User: A tryptophan on one of the target's strands lies against a pair of binder isoleucines. The target is a Clostridium protein of the N-acetylmuramoyl-L-alanine amidase family, possibly just one domain of it, and the minibinder has 63 residues.

Target: MNDGYSHWIKDARGWWLRYSDGTWPMGNTGAFHWEKVNGRWWAFGAEGYLSTGWIYDTLYQGWFYMDENQGMLTGWQFINGKWYYLNSNQDGSAGIMYSKRRTPDGWYVKEDGSWDEEAGR

Starting binder: EISKLVFLQFNSKGYIDENGEIKREGYLILYYKDGDKDRVKKIYVPSDETVEEIRKKIKEALQ

The predicted pose of the binder on its target:
Amino acid sequence: MNDGYSHWIKDARGWWLRYSDGTWPMGNTGAFHWEKVNGRWWAFGAEGYLSTGWIYDTLYQGWFYMDENQGMLTGWQFINGKWYYLNSNQDGSAGIMYSKRRTPDGWYVKEDGSWDEEAGR
Amino acid sequence: EISKLVFLQFNSKGYIDENGEIKREGYLILYYKDGDKDRVKKIYVPSDETVEEIRKKIKEALQ
């Protein structure tokens, strides 16, 4: 849901969000402004644009995958030919890519986050 | 007792100052456990603060 006092704008560089007071979400290098809009999380980088794809946030010390239409993805996701698990718990670590560990459903993901098909369950 | 961070939100906004220059400022919003109590701390982050300084503020706030 739009908060009623902000709106999405797209220009040649991408999407951004303008608040009614003339300000906009604008993170810092490696530290994103996170905003929840219509039940979905969105990350805005140091130049104020909506981030898409893989991002690393140094404050969370983790990778997230951002979809232009769905925002922060969670759970199992097929990305660029590989499967990844993004934390689906509704807590402060939601969306963070699992790395070098087993997922809650027992599958192993490698250090780069991709599913280790050979490890099995 | 050591505080446990539950959730972190960096809320940082761009604005245009009186000279027409783009600046940013914002807050870290920290949700944490202090024993059995849920607590919230809001920490100001000025325009010139680096990510390393921000991370340091988080550590200090939770000690």

How is that interface arranged?

Expert: The tryptophan is target W24, beside binder I16 and I22. The binder's first strand runs along the site, hydrogen bonding to the backbone of target G92, W34, M26 and W24, while its helix lies against target T58 and L59. Every structure and effect here comes from a prediction model, with nothing measured in a lab.

User: Take L8M with S12P, both in the first strand. L8 rests on target L59 and Y60, and S12 hydrogen bonds to target M26 and H33. Would you keep this mutant or drop it?

Expert: Drop it; predicted binding suffers. M8 keeps leucine's contacts. P12 settles against target G27 and H33 but lacks the hydroxyl that bonded to the target M26 backbone. That may be the cost, though the mutations aren't separated.

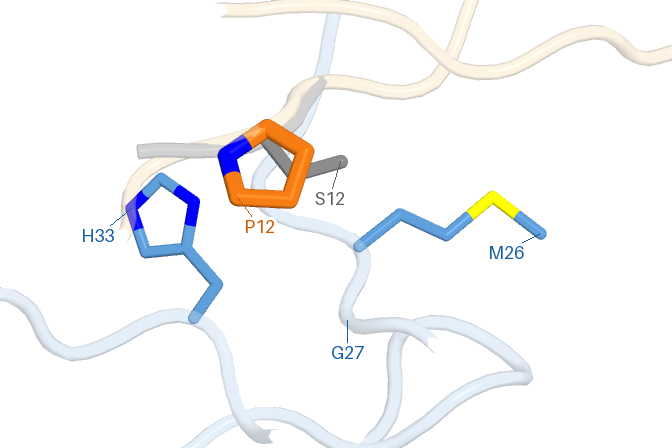
S12P beside target M26, G27 and H33, with the old side chain gray, the new one orange and target residues blue. Each close-up shows one of several predicted models, with close polar atoms joined by dashes; the text counts only contacts that most of the models share.

User: Suppose L8M and S12P come with N11R. N11 lies against target H33. Is that bad news for binding?

Expert: No, it's good news in the model. R11 stays on target H33 and adds a salt bridge to E35 and a hydrogen bond to Y19. Only N11R distinguishes this from the previous mutant, so it earns the credit, probably by reaching partners asparagine is too short for. All three mutations carry forward as the best design so far.

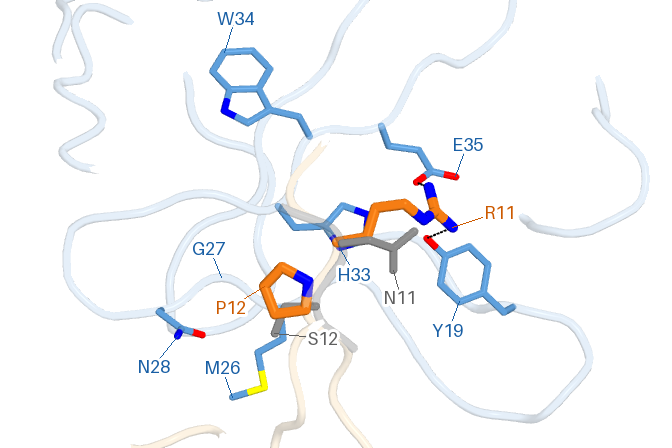
S12P and N11R near target Y19, H33 and E35.

User: P12 nestles against target M26, G27 and H33, while binder Y15 only grazes target T23 and W24. Briefly: P12R with Y15H, and binding?

Expert: Predicted binding is badly impaired. H15 remains peripheral. R12 gives up proline's snug fit and reaches target N28, which binder R24 lets go of. The arginines may be competing for space.

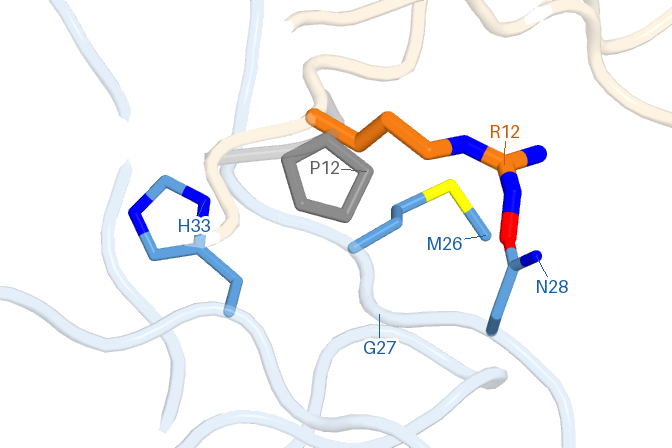
P12R among target M26, G27, N28 and H33.

User: I22, in the second strand, covers target W24 and M26, and I58, in the helix, brushes target L59. Say whether I22R with I58A hurts or helps.

Expert: Neither, by the prediction, so the best design so far stands. A58 has no lasting contact. R22 leaves target M26 but still lies on W24, where its long hydrocarbon stem may substitute for isoleucine.

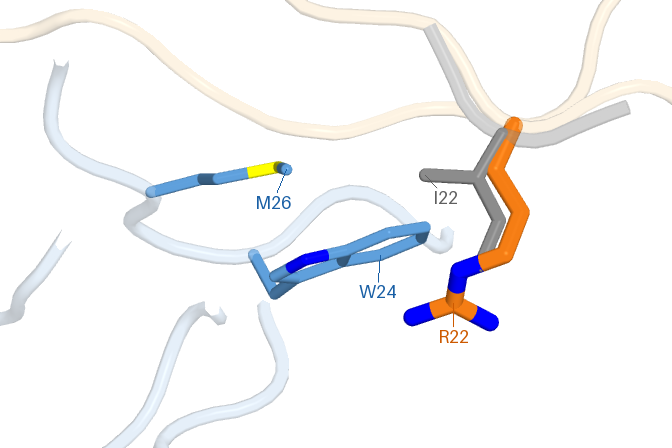
I22R beside target W24 and M26.

User: Q9 bonds to the backbone of target W34 and rests on W41, K13 lies on target Y19 and T23, and G14 pairs with target W24's backbone. With Q9Y, K13I and G14W, does the binder become less sticky?

Expert: Yes, far less sticky in the prediction, which finds no reliable way to dock it. Tyrosine may not reproduce glutamine's bond, and tryptophan could crowd the backbone pairing, but no single mutation can be blamed.

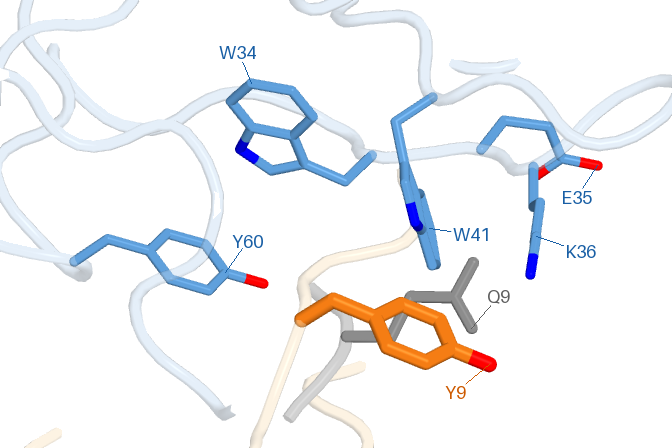
Q9Y, overlaid on the earlier design's pose, near target W34, W41 and Y60.

User: Now R11W with I22K. R11 engages target Y19, H33 and E35, and I22 covers target W24 and M26. Keep or drop?

Expert: Drop it; predicted binding falls sharply, and the model cannot place the binder with confidence. Position 22 tolerates arginine in an earlier mutant, so I suspect R11W, which removes the charge facing target E35.

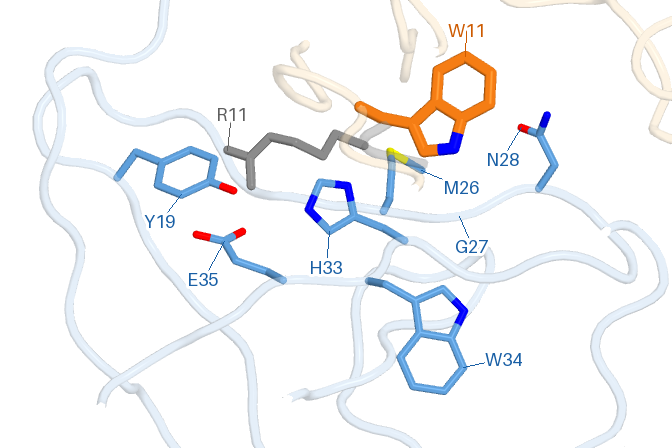
R11W near target Y19, H33 and E35.

User: Is Q9M with L28I bad news? Q9 holds target W34 and W41, while L28, in the second strand, just skims target L59.

Expert: Yes, very bad news for predicted binding. I28 is equally marginal. M9 only grazes target W41 and Y60, and binder F10 loses its backbone pairing with target W34. Glutamine's amide, which methionine lacks, probably helps pin this stretch in place.

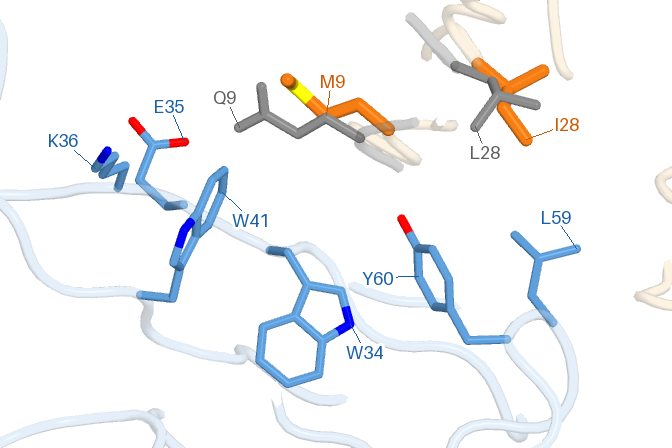
Q9M and L28I with target W34, W41, L59 and Y60.

User: Q9S, K13R and Y15W change the residues on target W34 and W41, on Y19 and T23, and at the fringe of T23 and W24, respectively. What happens to binding?

Expert: The model has it greatly impaired. R13 keeps lysine's contacts and adds a salt bridge to target D21, and W15 stays peripheral. S9 loses the bond to target W34 and the contact with W41, so serine is plausibly too short despite being polar.

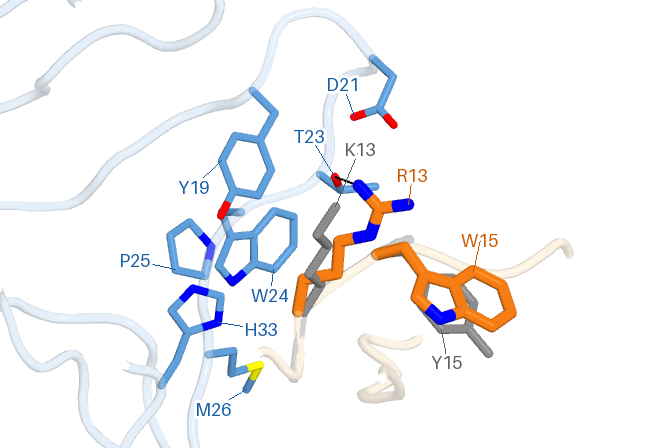
K13R and Y15W near target Y19, D21, T23 and W24.

User: F10 sits among target N28, A31 and L59, its backbone bonded to target W34 and Y60. R11 pairs with target E35. Does F10I with R11E hurt or help?

Expert: It hurts predicted binding severely, leaving no trustworthy arrangement. Isoleucine may underfill the ring's space, and glutamate would put a negative charge opposite target E35. Either could be enough.

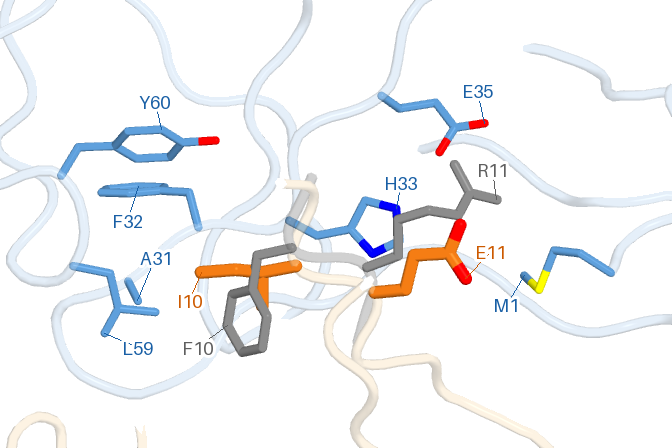
F10I and R11E near target A31, H33, E35 and L59.

User: E49, in a loop, brushes target N28. R55, in the helix, bonds to target Q61 and the backbone of T58 and L59. Is the binder less sticky with E49R and R55K?

Expert: Yes, much less sticky, as modelled. R49 stays marginal, while K55 loses those bonds and only grazes target Q61. Lysine keeps the charge, so arginine's broad hydrogen-bonding tip may be what matters.

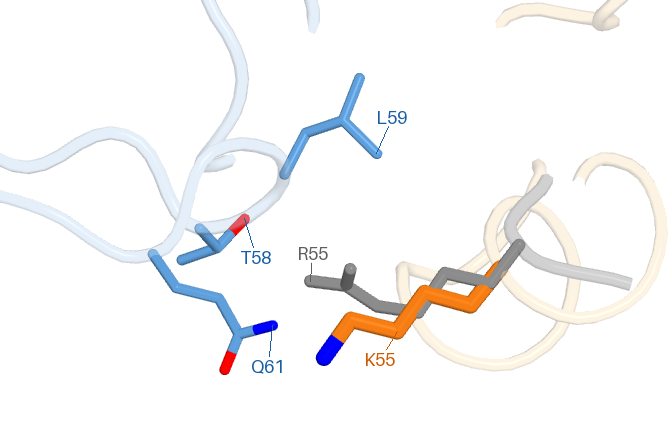
R55K beside target T58, L59 and Q61.

User: Would you keep P12S with I22N? P12 fits against target M26, G27 and H33, and I22 against target W24 and M26.

Expert: No; predicted binding suffers heavily. S12 recovers its original bond to target M26, but N22 loses touch with the target and binder I16 slips off target W24. The starting binder also has serine at 12, so I lean toward blaming short, polar asparagine for uncovering the tryptophan.

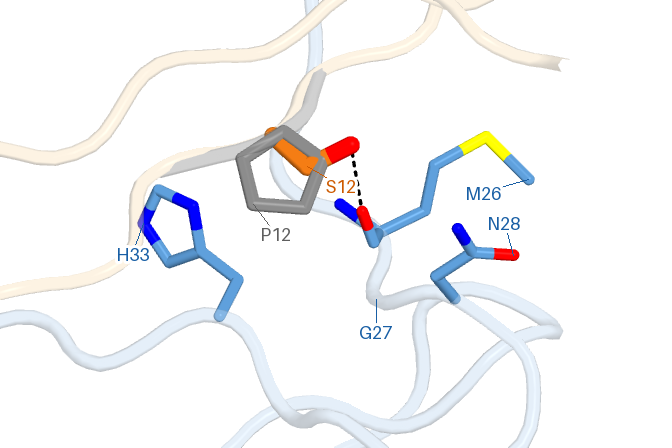
P12S beside target M26, G27, N28 and H33.

User: E1M and S47E are both in loops. E1 has no lasting target contact, and S47 hardly reaches target N28. Is this pair bad news?

Expert: No, good news for predicted binding, and both join the best design so far. Binder R24 now rests on target G27, but neither new side chain gains a contact, so the reason is unclear.

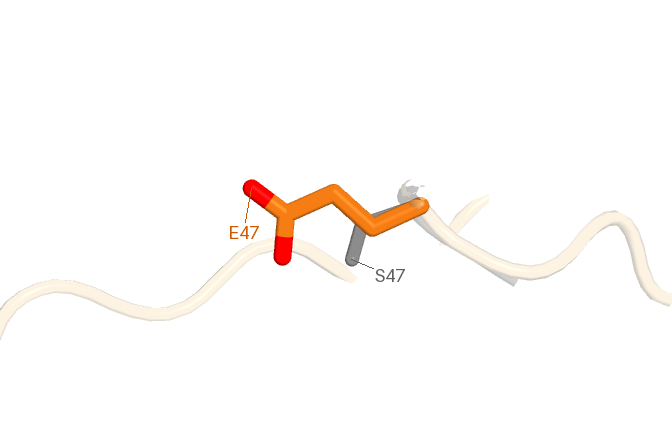
S47E, with no target residue close enough to be drawn.

User: M8 lies on target L59 and Y60, and K13 on target Y19 and T23. In brief, what do M8Q and K13H do to binding?

Expert: They impair it greatly in the prediction. Q8 retains only target Y60, H13 retains only target T23, and binder R11 loses its bond to target Y19. Lysine's long stem may help organize the area around Y19, though glutamine's polarity could contribute too.

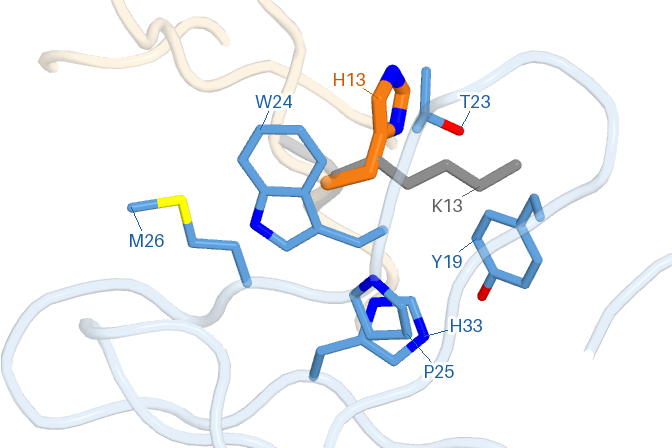
K13H near target Y19, T23 and W24.

User: F7, in the first strand, leans on target W41, and L28 skims target L59. Say whether F7L with L28V hurts or helps.

Expert: It helps predicted binding, and both enter the best design so far. L7 still leans on target W41, and V28 stays marginal. Binder L5 now meets target G92, V6 pairs with target D91's backbone, and F10 rests on target Y60. The smaller side chains may let the strand settle closer, though their shares are unknown.

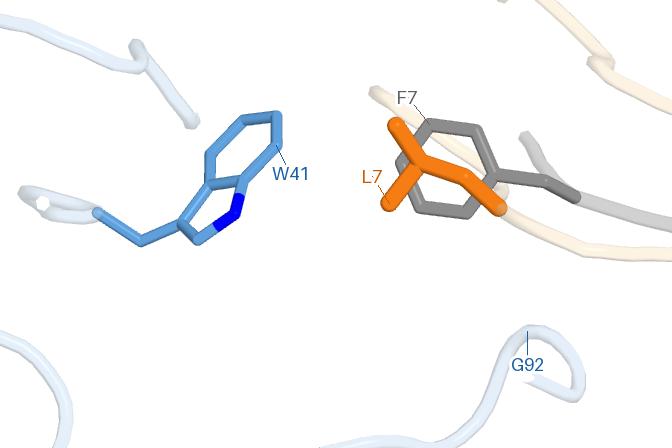
F7L beside target W41 and G92.

User: L7 touches target W41, P12 touches target M26, G27 and H33, and R11 now bridges to target D3 as well as E35. Do L7Y, R11Y and P12S make the binder less sticky?

Expert: Yes, the model makes it far less sticky. Y7 keeps target W41, S12 bonds to target M26, and Y11 lies on target Y19 and H33, but the salt bridges vanish. The new contacts of binder L5, V6 and F10 go too. Lost charge at 11 and renewed bulk at 7 are both plausible causes.

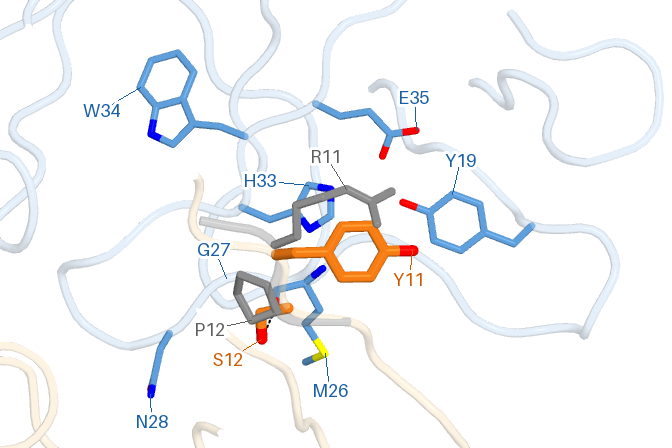
P12S and R11Y near target Y19, M26, H33 and E35.

User: Consider F10V with R24K. F10 contacts target N28, A31, L59 and Y60. R24, in the second strand, lies on target M26 and bonds to G27's backbone. Keep or drop?

Expert: Drop it; predicted binding collapses, with no convincing placement. Valine probably cannot span the space phenylalanine fills, although R24K may share the blame.

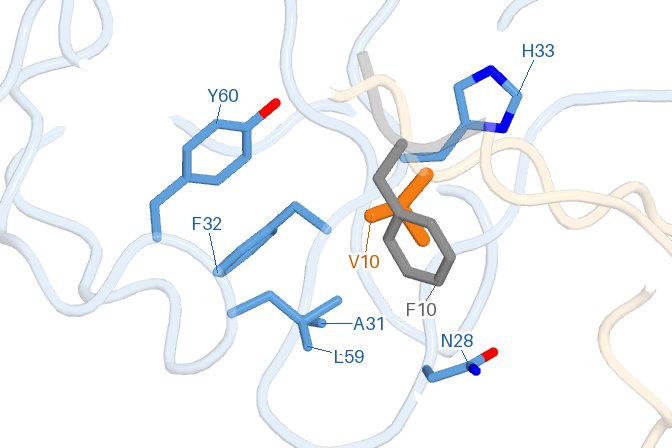
F10V among target N28, A31, L59 and Y60.

User: L5 sits against target G92, and M8 against target Y60. Is L5N with M8W bad news?

Expert: Yes, seriously bad news in the model. W8 touches target L59 and Y60, but N5 loses contact, V6 unpairs from target D91 and G92, and L7 leaves target W41. This end of the strand seems to peel away, whether from tryptophan's bulk or the loss of leucine.

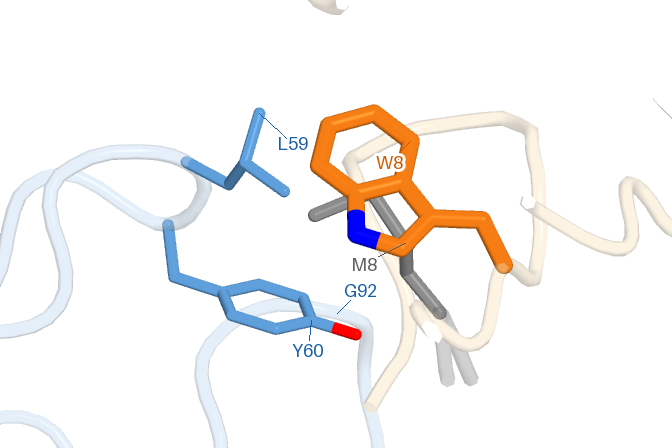
M8W near target L59, Y60 and G92.

User: L5 meets target G92, L7 meets target W41, and F10 sits between target A31 and L59. Briefly: L5I, L7I and F10I, and binding?

Expert: Predicted binding is severely impaired, and no dependable complex emerges. Isoleucine suits strands, but branching near the backbone may fit these spots poorly. Every mutant replacing F10 ends this way, though each carries other mutations too.

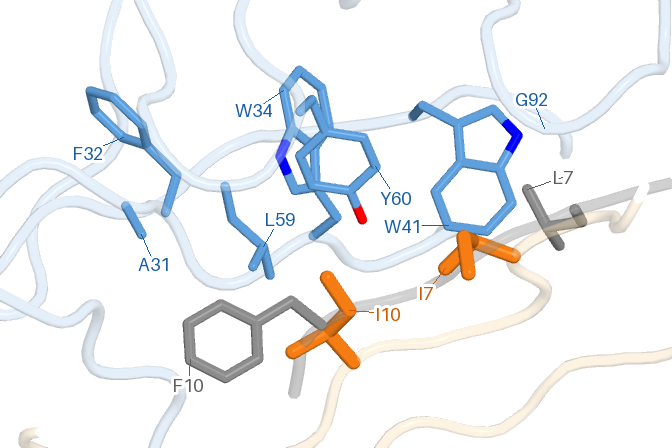
F10I and L7I, overlaid on the earlier design's pose, near target A31, W41 and L59.

User: Which design comes out best overall?

Expert: The one carrying E1M, F7L, L8M, N11R, S12P, L28V and S47E. It is predicted to bind far better than the starting binder, with a confidently modelled interface.

Final binder: MISKLVLMQFRPKGYIDENGEIKREGYVILYYKDGDKDRVKKIYVPEDETVEEIRKKIKEALQ

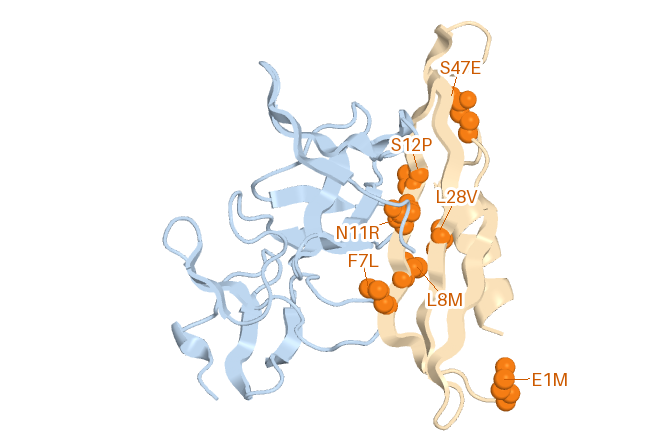
The whole final complex, with the target pale blue, the binder pale orange and side chains that differ from the start as orange spheres.

User: So what does this target want from a binder?

Expert: The predictions favor a strand, binder positions 5 to 14, that keeps its backbone bonds from target D91 and G92 through to W24. The clearest side-chain preference is arginine at 11, facing target D3, E35 and Y19.

The other preferences are inferred from combined mutations. They point to glutamine at 9 for target W34 and W41, phenylalanine at 10 between target A31, L59 and Y60, and leucines at 5 and 7. Methionine or leucine suits 8, proline or serine suits 12, and lysine at 13 lies along target Y19 and T23. Beyond that strand, the model favors enough hydrocarbon at 22 to cover target W24, and arginine at 55 to bond to the loop at target T58.

Changes to avoid, by the same predictions, are acidic or aromatic residues at 11, smaller branched ones at 10, losing the amide at 9, a short polar residue at 22, and probably bulky additions at 8, 12 or 14.